An antibody Fv against a Methylobacterium TonB family protein

A histidine on a beta strand, with acidic side chains for neighbours, marked this site on a TonB family protein from Methylobacterium. Leucines from an adjoining strand and nearby helices formed a hydrophobic patch beside it. All structures and binding outcomes here were computed predictions, and none came from an assay.

Target sequence: MRAWLSDLVTRIDAADRAQRGSGTARGGGTVLVHVQIGPDGAVQSAEIEQSSGSPKLDQRALRALQGISPTSAPPPALLSGDGIVDLSIPVELGH

Starting Fv: VH: EVQLLESGGDLIQPGGSLRLSCAASGVDLSDYTMSWVRQAPGKGLEWVSIILPSGSTSYADSVKGRFTISRDNSKNTLYLQMHSLRAEDTAVYYCARLPGINGMDVWGKGTTVTVSS VL: DIVMTQSPSFLSASVGDRVTITCRASQGVIDMIAWYQQKPGKAPKLLIQAADTLHSGVPSRFSGSGSGTEFTLTISSLQPEDFATYYCQQAFLRPWTFGQGTKVEIK

Structure prediction before any mutation:
Amino acid sequence: MRAWLSDLVTRIDAADRAQRGSGTARGGGTVLVHVQIGPDGAVQSAEIEQSSGSPKLDQRALRALQGISPTSAPPPALLSGDGIVDLSIPVELGH
Amino acid sequence: EVQLLESGGDLIQPGGSLRLSCAASGVDLSDYTMSWVRQAPGKGLEWVSIILPSGSTSYADSVKGRFTISRDNSKNTLYLQMHSLRAEDTAVYYCARLPGINGMDVWGKGTTVTVSS
Amino acid sequence: DIVMTQSPSFLSASVGDRVTITCRASQGVIDMIAWYQQKPGKAPKLLIQAADTLHSGVPSRFSGSGSGTEFTLTISSLQPEDFATYYCQQAFLRPWTFGQGTKVEIK
Repeated sequence: MRAWLSDLVTRIDAADRAQRGSGTARGGGTVLVHVQIGPDGAVQSAEIEQSSGSPKLDQRALRALQGISPTSAPPPALLSGDGIVDLSIPVELGH
Repeated sequence: EVQLLESGGDLIQPGGSLRLSCAASGVDLSDYTMSWVRQAPGKGLEWVSIILPSGSTSYADSVKGRFTISRDNSKNTLYLQMHSLRAEDTAVYYCARLPGINGMDVWGKGTTVTVSS
Repeated sequence: DIVMTQSPSFLSASVGDRVTITCRASQGVIDMIAWYQQKPGKAPKLLIQAADTLHSGVPSRFSGSGSGTEFTLTISSLQPEDFATYYCQQAFLRPWTFGQGTKVEIK
């Protein structure tokens, strides 16, 4: 459970850094994102649940989630009846 | 002041259909994630459905395939279309707004659905 | 589904008492917990969000704490208007789930 979530957070951060380059970030903030992840660990959808107040930061969060490589197989306890991990996660983006 | 007002609850037979409405004032519903939550008589709260600003929806397993959440932005109104109603759907139905980090900060006063033979 | 279990289910207390209600999640939910107060015939009212963040207009005698799987709501000095049912709710994993409720009654 905790290791899988830590892996997900690490992948999100890595994807964000790769897409914007080190030291070029504009503004920081928190975006609440609704994420669906398949049983193979691939992100199937990512959508804004609550905006940061900045469309640019919102899109940056979505691009990071869309750009991650598949995680390891999710723990069975996270899978819904549809076989999907269906999460609300706060994405903290740095400057 | 933000206010939500539900309507459309009724007494209905099993297998029936009903549409609940939630009229909003003081807020533009299209800016927010909105939810339906129900409470059976003498019981606790149960989440039913959610609609995101994008229009994407999710449902509790107990209602999936039978209920549809939607909104009409021109009327600033949230809907819950219910089909194939069962006795276990008997509840007070609340609409609620999610403005921020997890928590429904504005609730309507509820509308009562009773499903009985 | 994440099962939210509140303890106790019923609590009898006097005005001025310190009241603590515990909410336990069947698996980790980070800090994505909200607490609600509900009086008979009324809609729930948000008290706490993000486990420990007091909602605007809620009296400072209410506080929340916890992370992961165990969370508490504390009322530091119970007032007459605090006799109600309290619910915790996780908003981390769909379907969102509530605890069964804790009814706080006058002793």

Numbering runs sequentially along each chain. Antibody residues are labelled heavy or light, and all others belong to the target.

At the start, heavy CDR2 met His34 and Glu47, and heavy CDR3 hydrogen-bonded to Gln50. Light CDR3 lay along the strand from Asp86 to Ser88. Each trial was compared with the baseline, the best design up to that point.

The first trial, light p.Asp31Lys, gave a better predicted interface than the starting design and became the baseline. Neither side chain at this CDR1 position held a steady contact, so the contacts did not explain the gain. Replacing a negative charge with a positive one may have helped at a distance from an acidic site.

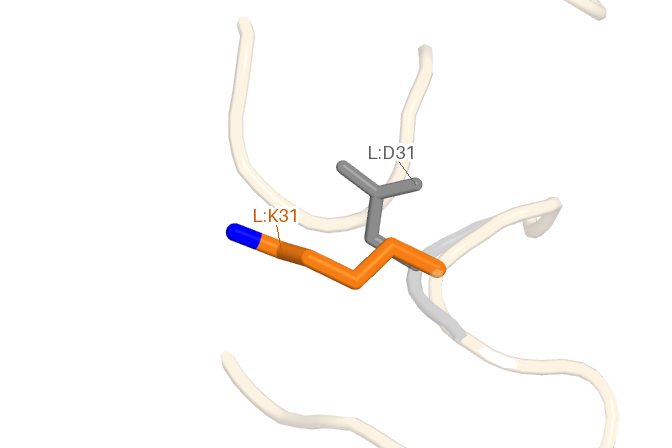
Light p.Asp31Lys, with the old side chain gray and the new one orange; target residues, blue in close-ups, were too distant to draw. In every panel, a dashed line is a polar contact in that particular model; the text counts only contacts that most of the models share.

With heavy p.Ser54Thr, recognition was predicted to continue essentially unaltered, and serine stayed. Both CDR2 side chains hydrogen-bonded to Glu47, and the extra methyl added no contact.

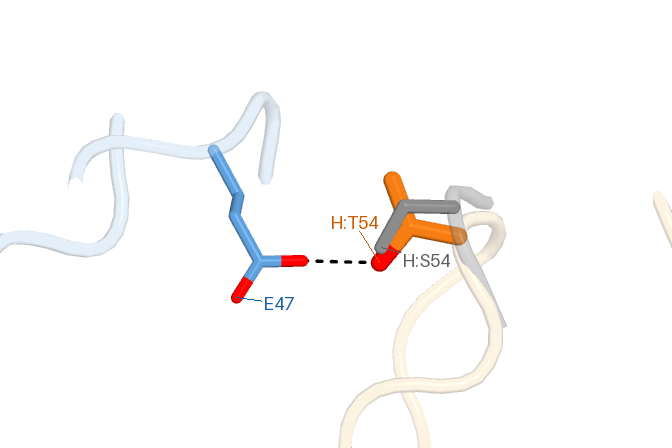
Heavy p.Ser54Thr beside Glu47.

Light p.Arg94Lys likely left modelled complex formation unaffected and was not retained. Arginine in this CDR3 position packed against His34 and Asp86, formed a salt bridge to Glu49 and paired its backbone with Asp86. Lysine, also long and positive, kept the bridge and backbone bond and hydrogen-bonded to His34 and Ser88, although light Gln27 lost hold of Ala77.

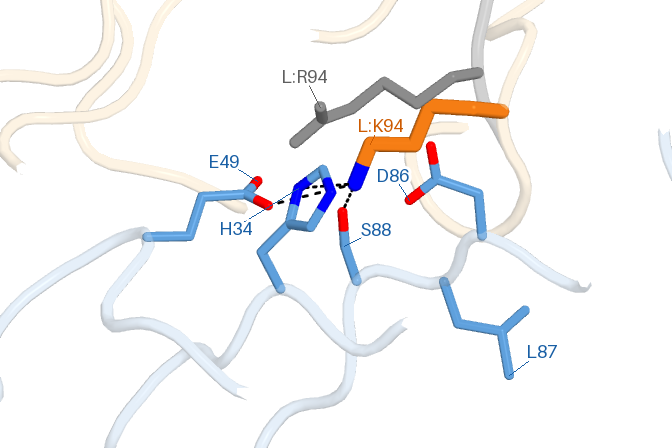
Light p.Arg94Lys with His34, Glu49, Asp86 and Ser88.

Light p.Leu93Pro left the Fv a far weaker predicted binder. Leucine had rested on Leu87, whereas the proline variant could not be placed reliably. Both flanking CDR3 residues made backbone hydrogen bonds to the target strand, and proline's constrained ring may have distorted that pairing.

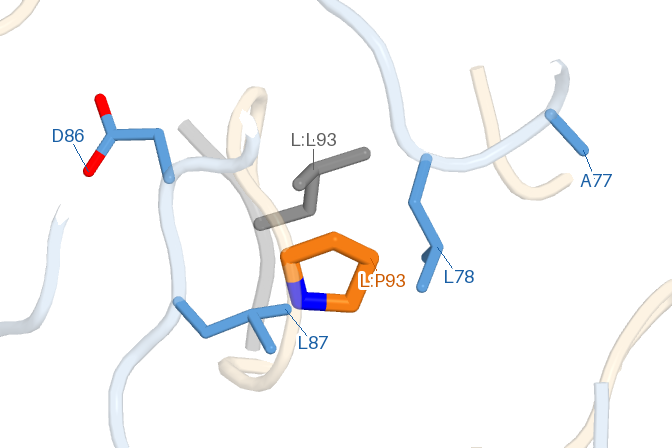
Light p.Leu93Pro near Leu78, Asp86 and Leu87.

For light p.Arg94Tyr, the predicted interface was far worse than the baseline's. No dependable binding mode emerged to show new contacts, but a neutral ring could not have replaced the salt bridge to Glu49.

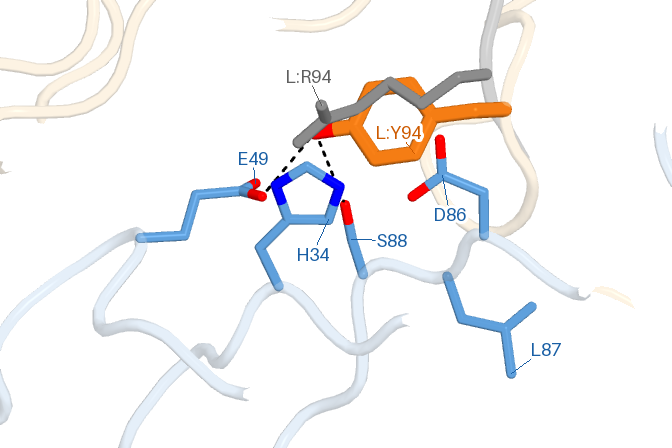
Light p.Arg94Tyr with His34, Glu49 and Asp86.

On making heavy p.Gly100Arg, recognition was expected to stay about the same, and glycine remained. Its CDR3 backbone had hydrogen-bonded to Gln50, which arginine only grazed, so that bond appeared dispensable.

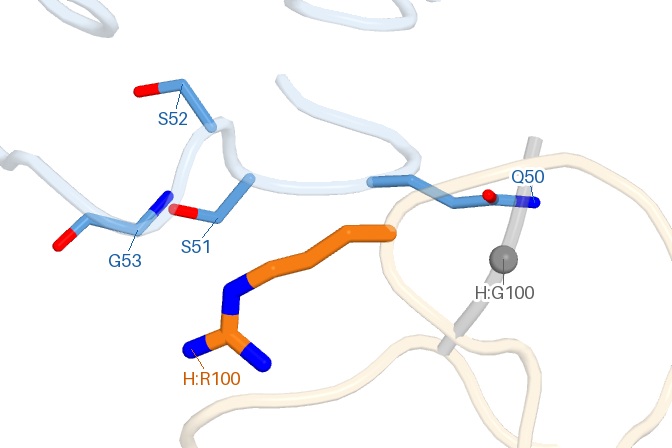
Heavy p.Gly100Arg near Gln50, Ser51 and Ser52.

Heavy p.Leu52Gln + heavy p.Ser56Asp + heavy p.Gly100Asn + light p.Arg94Phe strongly disfavored complex formation in the prediction, which settled on no clear arrangement. The set removed leucine packing on His34 and Glu47, exchanged a hydrogen-bond donor to Glu47 for a like charge, altered a Gln50 contact and took away Glu49's positive partner. No single mutation could be blamed.

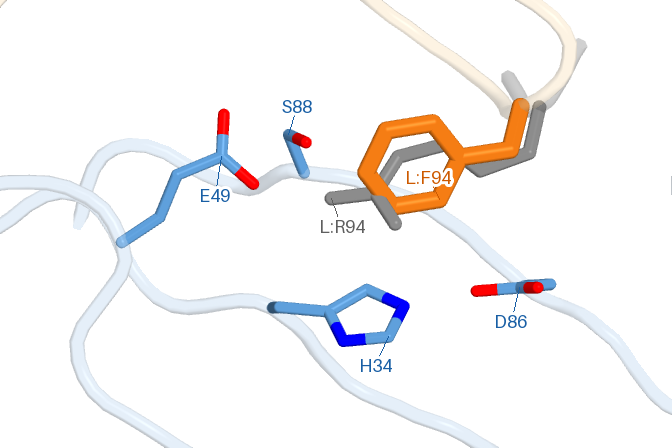
Light p.Arg94Phe laid onto the earlier design's pose, with His34, Glu49 and Asp86.

Heavy p.Gly100Gln left the Fv about as good a predicted binder and was set aside. Like arginine, glutamine merely brushed Gln50 where glycine had bonded to it. The position seemed to have room for long polar side chains but little use for them.

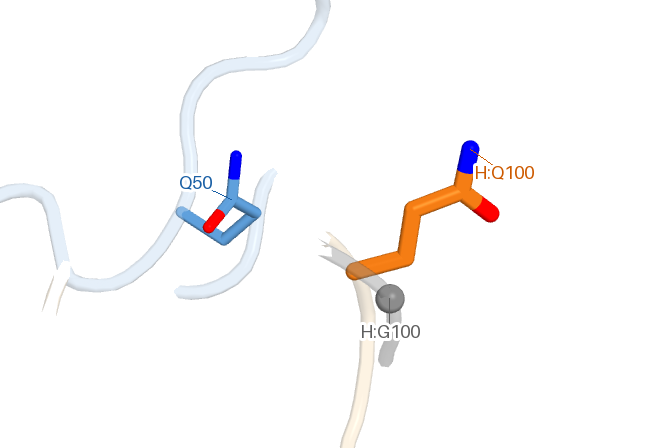
Heavy p.Gly100Gln beside Gln50.

With heavy p.Ile101Val + light p.Ala91Asp + light p.Phe92Asn + light p.Arg94Ala, the predicted interface was far poorer, and the Fv's placement became uncertain. The first two positions had made only glancing contacts, but the phenylalanine had covered Leu5 and Leu87, and the arginine had bridged to Glu49. Losing both hydrophobic packing and charge was a plausible cause, though the effects could not be separated.

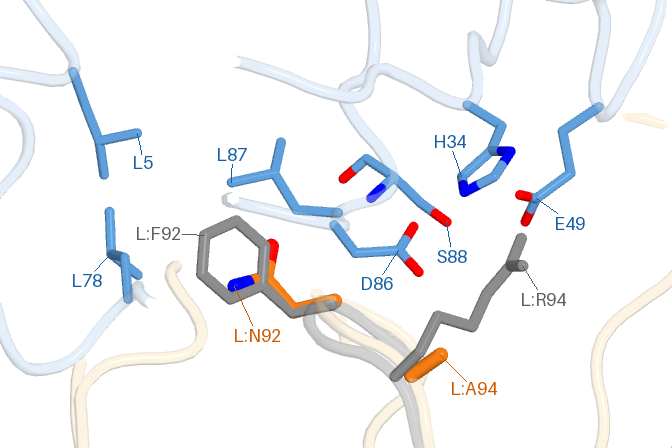
Light p.Phe92Asn + light p.Arg94Ala laid onto the earlier design's pose, with Leu5, Glu49, Asp86 and Leu87.

Under light p.Arg94Ser, recognition was predicted to deteriorate sharply. No reliable complex was found, and serine presumably lacked both the reach to pack on His34 and the charge to pair with Glu49.

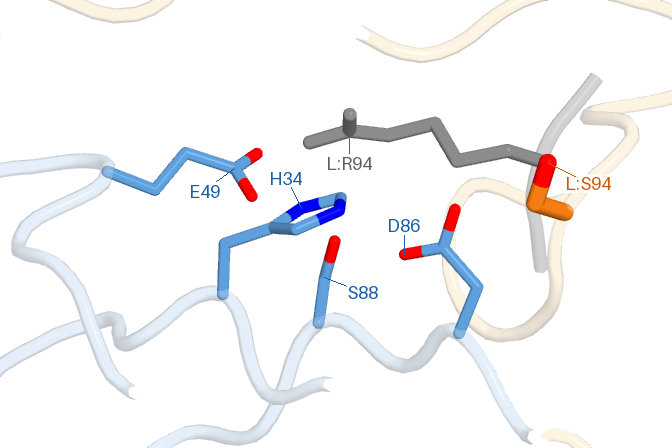
Light p.Arg94Ser with His34, Glu49 and Asp86.

Light p.Leu93Tyr strongly favored modelled complex formation and became the baseline. Where leucine had packed on Leu87 alone, tyrosine also covered Leu78 and Val85, its broad ring apparently suiting the hydrophobic patch. Light Phe92 gained packing on Ser88 and Ile89, and light Gln27 moved from Ala77 to Leu78. Heavy Thr33 lost its hydrogen bond to the Glu49 backbone.

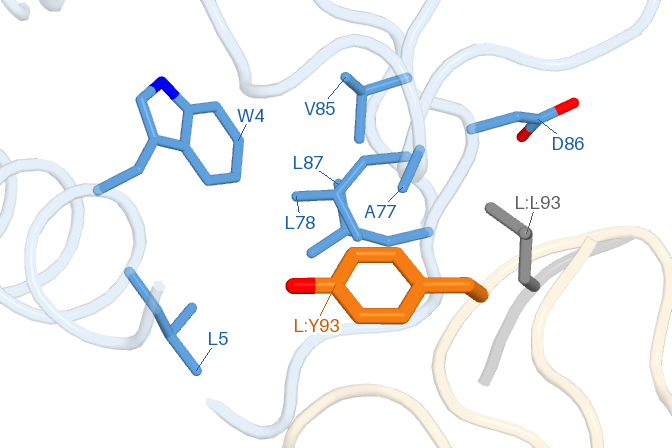
Light p.Leu93Tyr among Leu78, Val85 and Leu87.

Light p.Tyr93Asn made the Fv a much weaker predicted binder. Asparagine still touched Leu78 and Leu87 and added a hydrogen bond to the Asp86 backbone, but it missed Val85, and light Phe92 lost its extra packing. Even with the heavy Thr33 bond restored, polar contacts seemed a poor exchange for hydrophobic coverage.

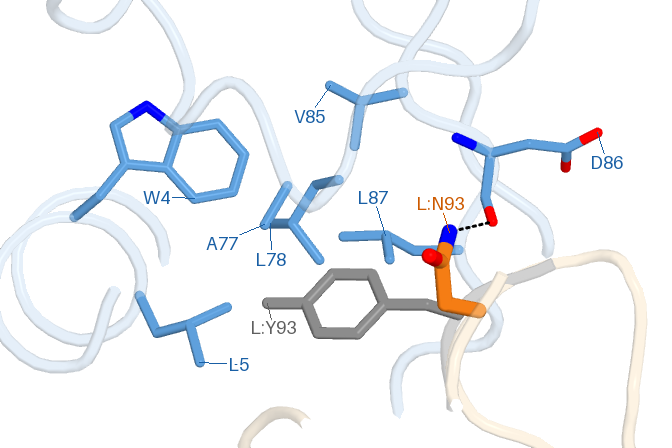
Light p.Tyr93Asn among Leu78, Val85, Asp86 and Leu87.

The predicted interface for light p.Trp96Phe roughly equalled the baseline's, so tryptophan stayed. It had only skimmed Glu49 and Ser88 from CDR3, and the smaller ring still skimmed Ser88, leaving little to lose.

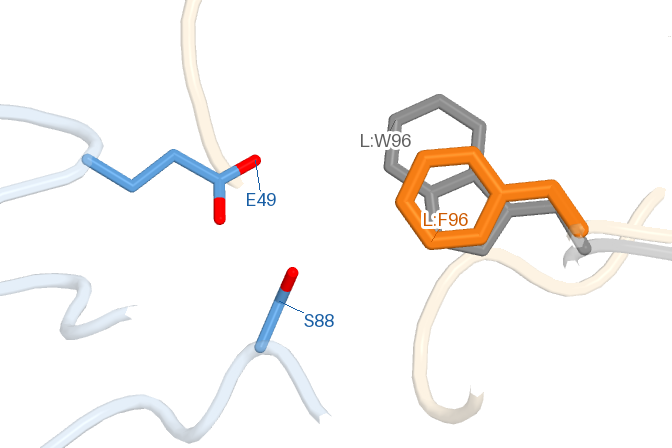
Light p.Trp96Phe near Glu49 and Ser88.

Given heavy p.Ser56Thr, recognition was expected to change little, and the baseline stood. Threonine preserved this CDR2 serine's hydrogen bond to Glu47 and added packing against it, without evident benefit.

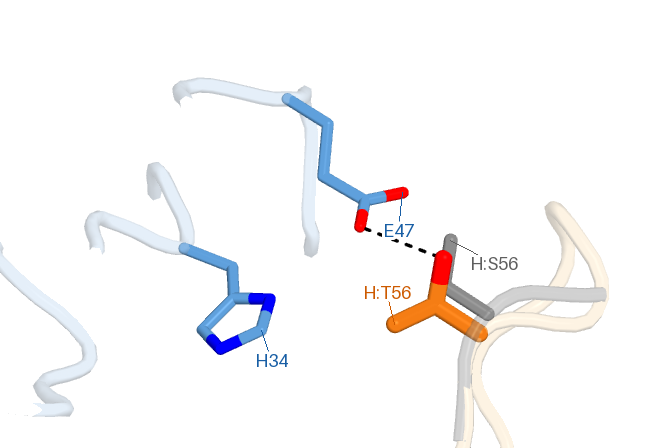
Heavy p.Ser56Thr with His34 and Glu47.

Light p.Arg94Ser, now beside light Tyr93, strongly disfavored predicted complex formation and again gave no trustworthy placement. On this baseline arginine also hydrogen-bonded to His34 and Ser88. The improved packing next door apparently could not compensate for its removal.

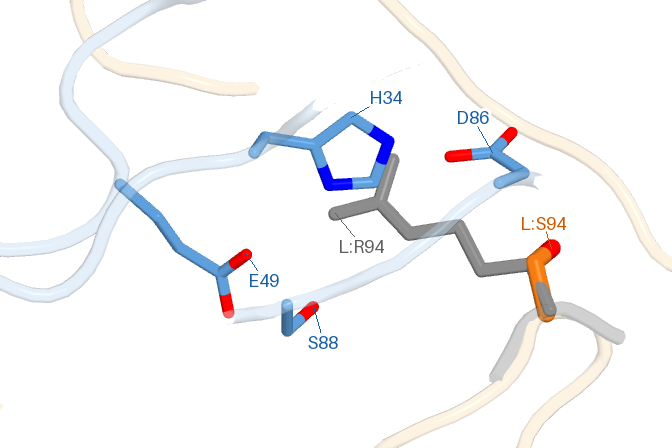
Light p.Arg94Ser with His34, Glu49, Asp86 and Ser88.

Heavy p.Ile101Leu + light p.Ile30Met + light p.Tyr93Ala + light p.Arg94Leu left a far weaker predicted binder. Light Leu94 retained packing on His34 and Asp86 and the backbone bond, but lost the salt bridge and side-chain hydrogen bonds. Alanine scarcely reached the patch tyrosine had covered. Light Met30 in CDR1 touched Leu5 instead of Pro90, while heavy Leu101 only grazed Leu32, as isoleucine had. The light CDR3 losses were the likeliest causes, though not isolated here.

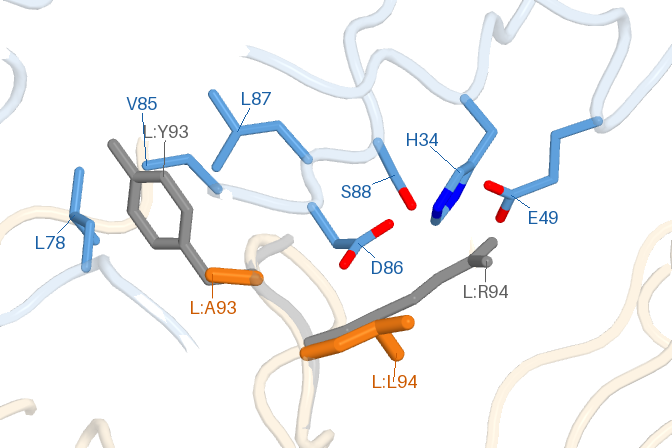
Light p.Tyr93Ala + light p.Arg94Leu with His34, Glu49, Leu78, Val85 and Leu87.

For heavy p.Pro99Gly + light p.Ile30Leu + light p.Ala91Gly + light p.Arg94Trp, the predicted interface was worse than the baseline's. Tryptophan preserved much of arginine's packing and its bonds to Asp86 and Ser88, but not the Glu49 bridge. Heavy Gly99 lost proline's backbone bond to Gln50, light Leu30 left Pro90, and light Tyr93 slipped off Val85; light position 91 remained marginal. New heavy-chain contacts with Glu49 evidently did not offset these combined losses.

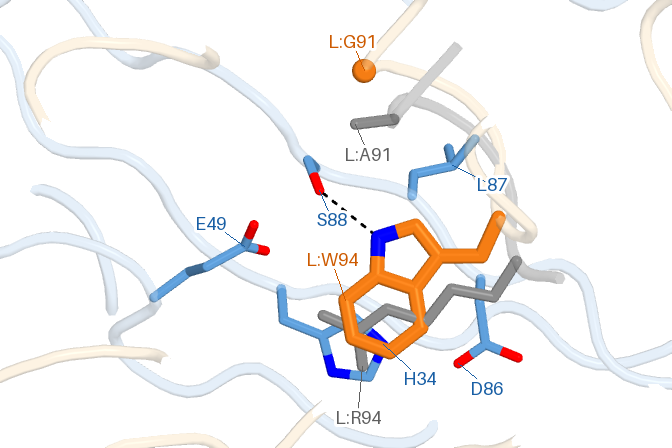
Light p.Ala91Gly + light p.Arg94Trp with His34, Glu49, Asp86 and Ser88.

With heavy p.Ser56Thr + heavy p.Leu98Asn + heavy p.Ile101Leu + light p.Trp96Phe, recognition was predicted to improve, and the set became the baseline. Heavy Leu101 now packed on Thr30, Leu32 and Gln50 and made a backbone hydrogen bond to Gln50. Heavy Asn98 gave up a faint Gln50 contact, and light Arg94 lost its hydrogen bond to His34. The threonine and phenylalanine behaved as they had singly, when neither helped. That pointed toward heavy CDR3, but the same leucine had hardly engaged in an earlier combination, so it could not take sole credit.

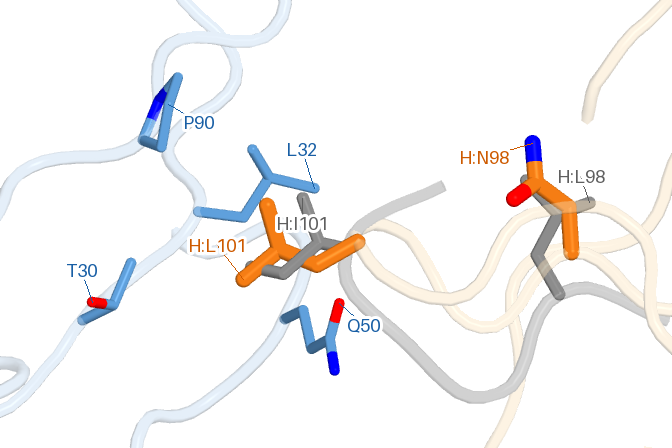
Heavy p.Leu98Asn + heavy p.Ile101Leu with Thr30, Leu32 and Gln50.

This was the best design overall, with a confidently modelled interface and far better predicted binding than the start. It carried heavy p.Ser56Thr + heavy p.Leu98Asn + heavy p.Ile101Leu + light p.Asp31Lys + light p.Leu93Tyr + light p.Trp96Phe.

Final Fv: VH: EVQLLESGGDLIQPGGSLRLSCAASGVDLSDYTMSWVRQAPGKGLEWVSIILPSGTTSYADSVKGRFTISRDNSKNTLYLQMHSLRAEDTAVYYCARNPGLNGMDVWGKGTTVTVSS VL: DIVMTQSPSFLSASVGDRVTITCRASQGVIKMIAWYQQKPGKAPKLLIQAADTLHSGVPSRFSGSGSGTEFTLTISSLQPEDFATYYCQQAFYRPFTFGQGTKVEIK

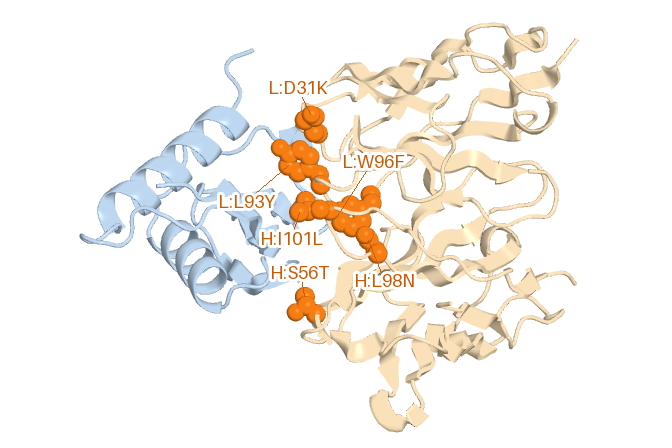
The final complex, with the target pale blue, the Fv pale orange and side chains differing from the start as orange spheres.

The predictions favored, above all, a light CDR3 paired backbone to backbone with Asp86 and Ser88. Light position 94 called for a long positive side chain reaching Glu49, either arginine or lysine. Light position 93 did best with tyrosine spanning Leu78, Val85 and Leu87, alongside light Phe92 on Leu5, Leu87 and Ile89. The favored design also kept hydroxyls at heavy 54 and 56 for Glu47, leucines at heavy 52 and 101 against His34 and Leu32 respectively, and lysine rather than aspartate at light 31. Heavy 100 and light 96 tolerated the single changes tried. The predictions argued against an uncharged residue at light 94, and against proline or a small polar side chain at light 93.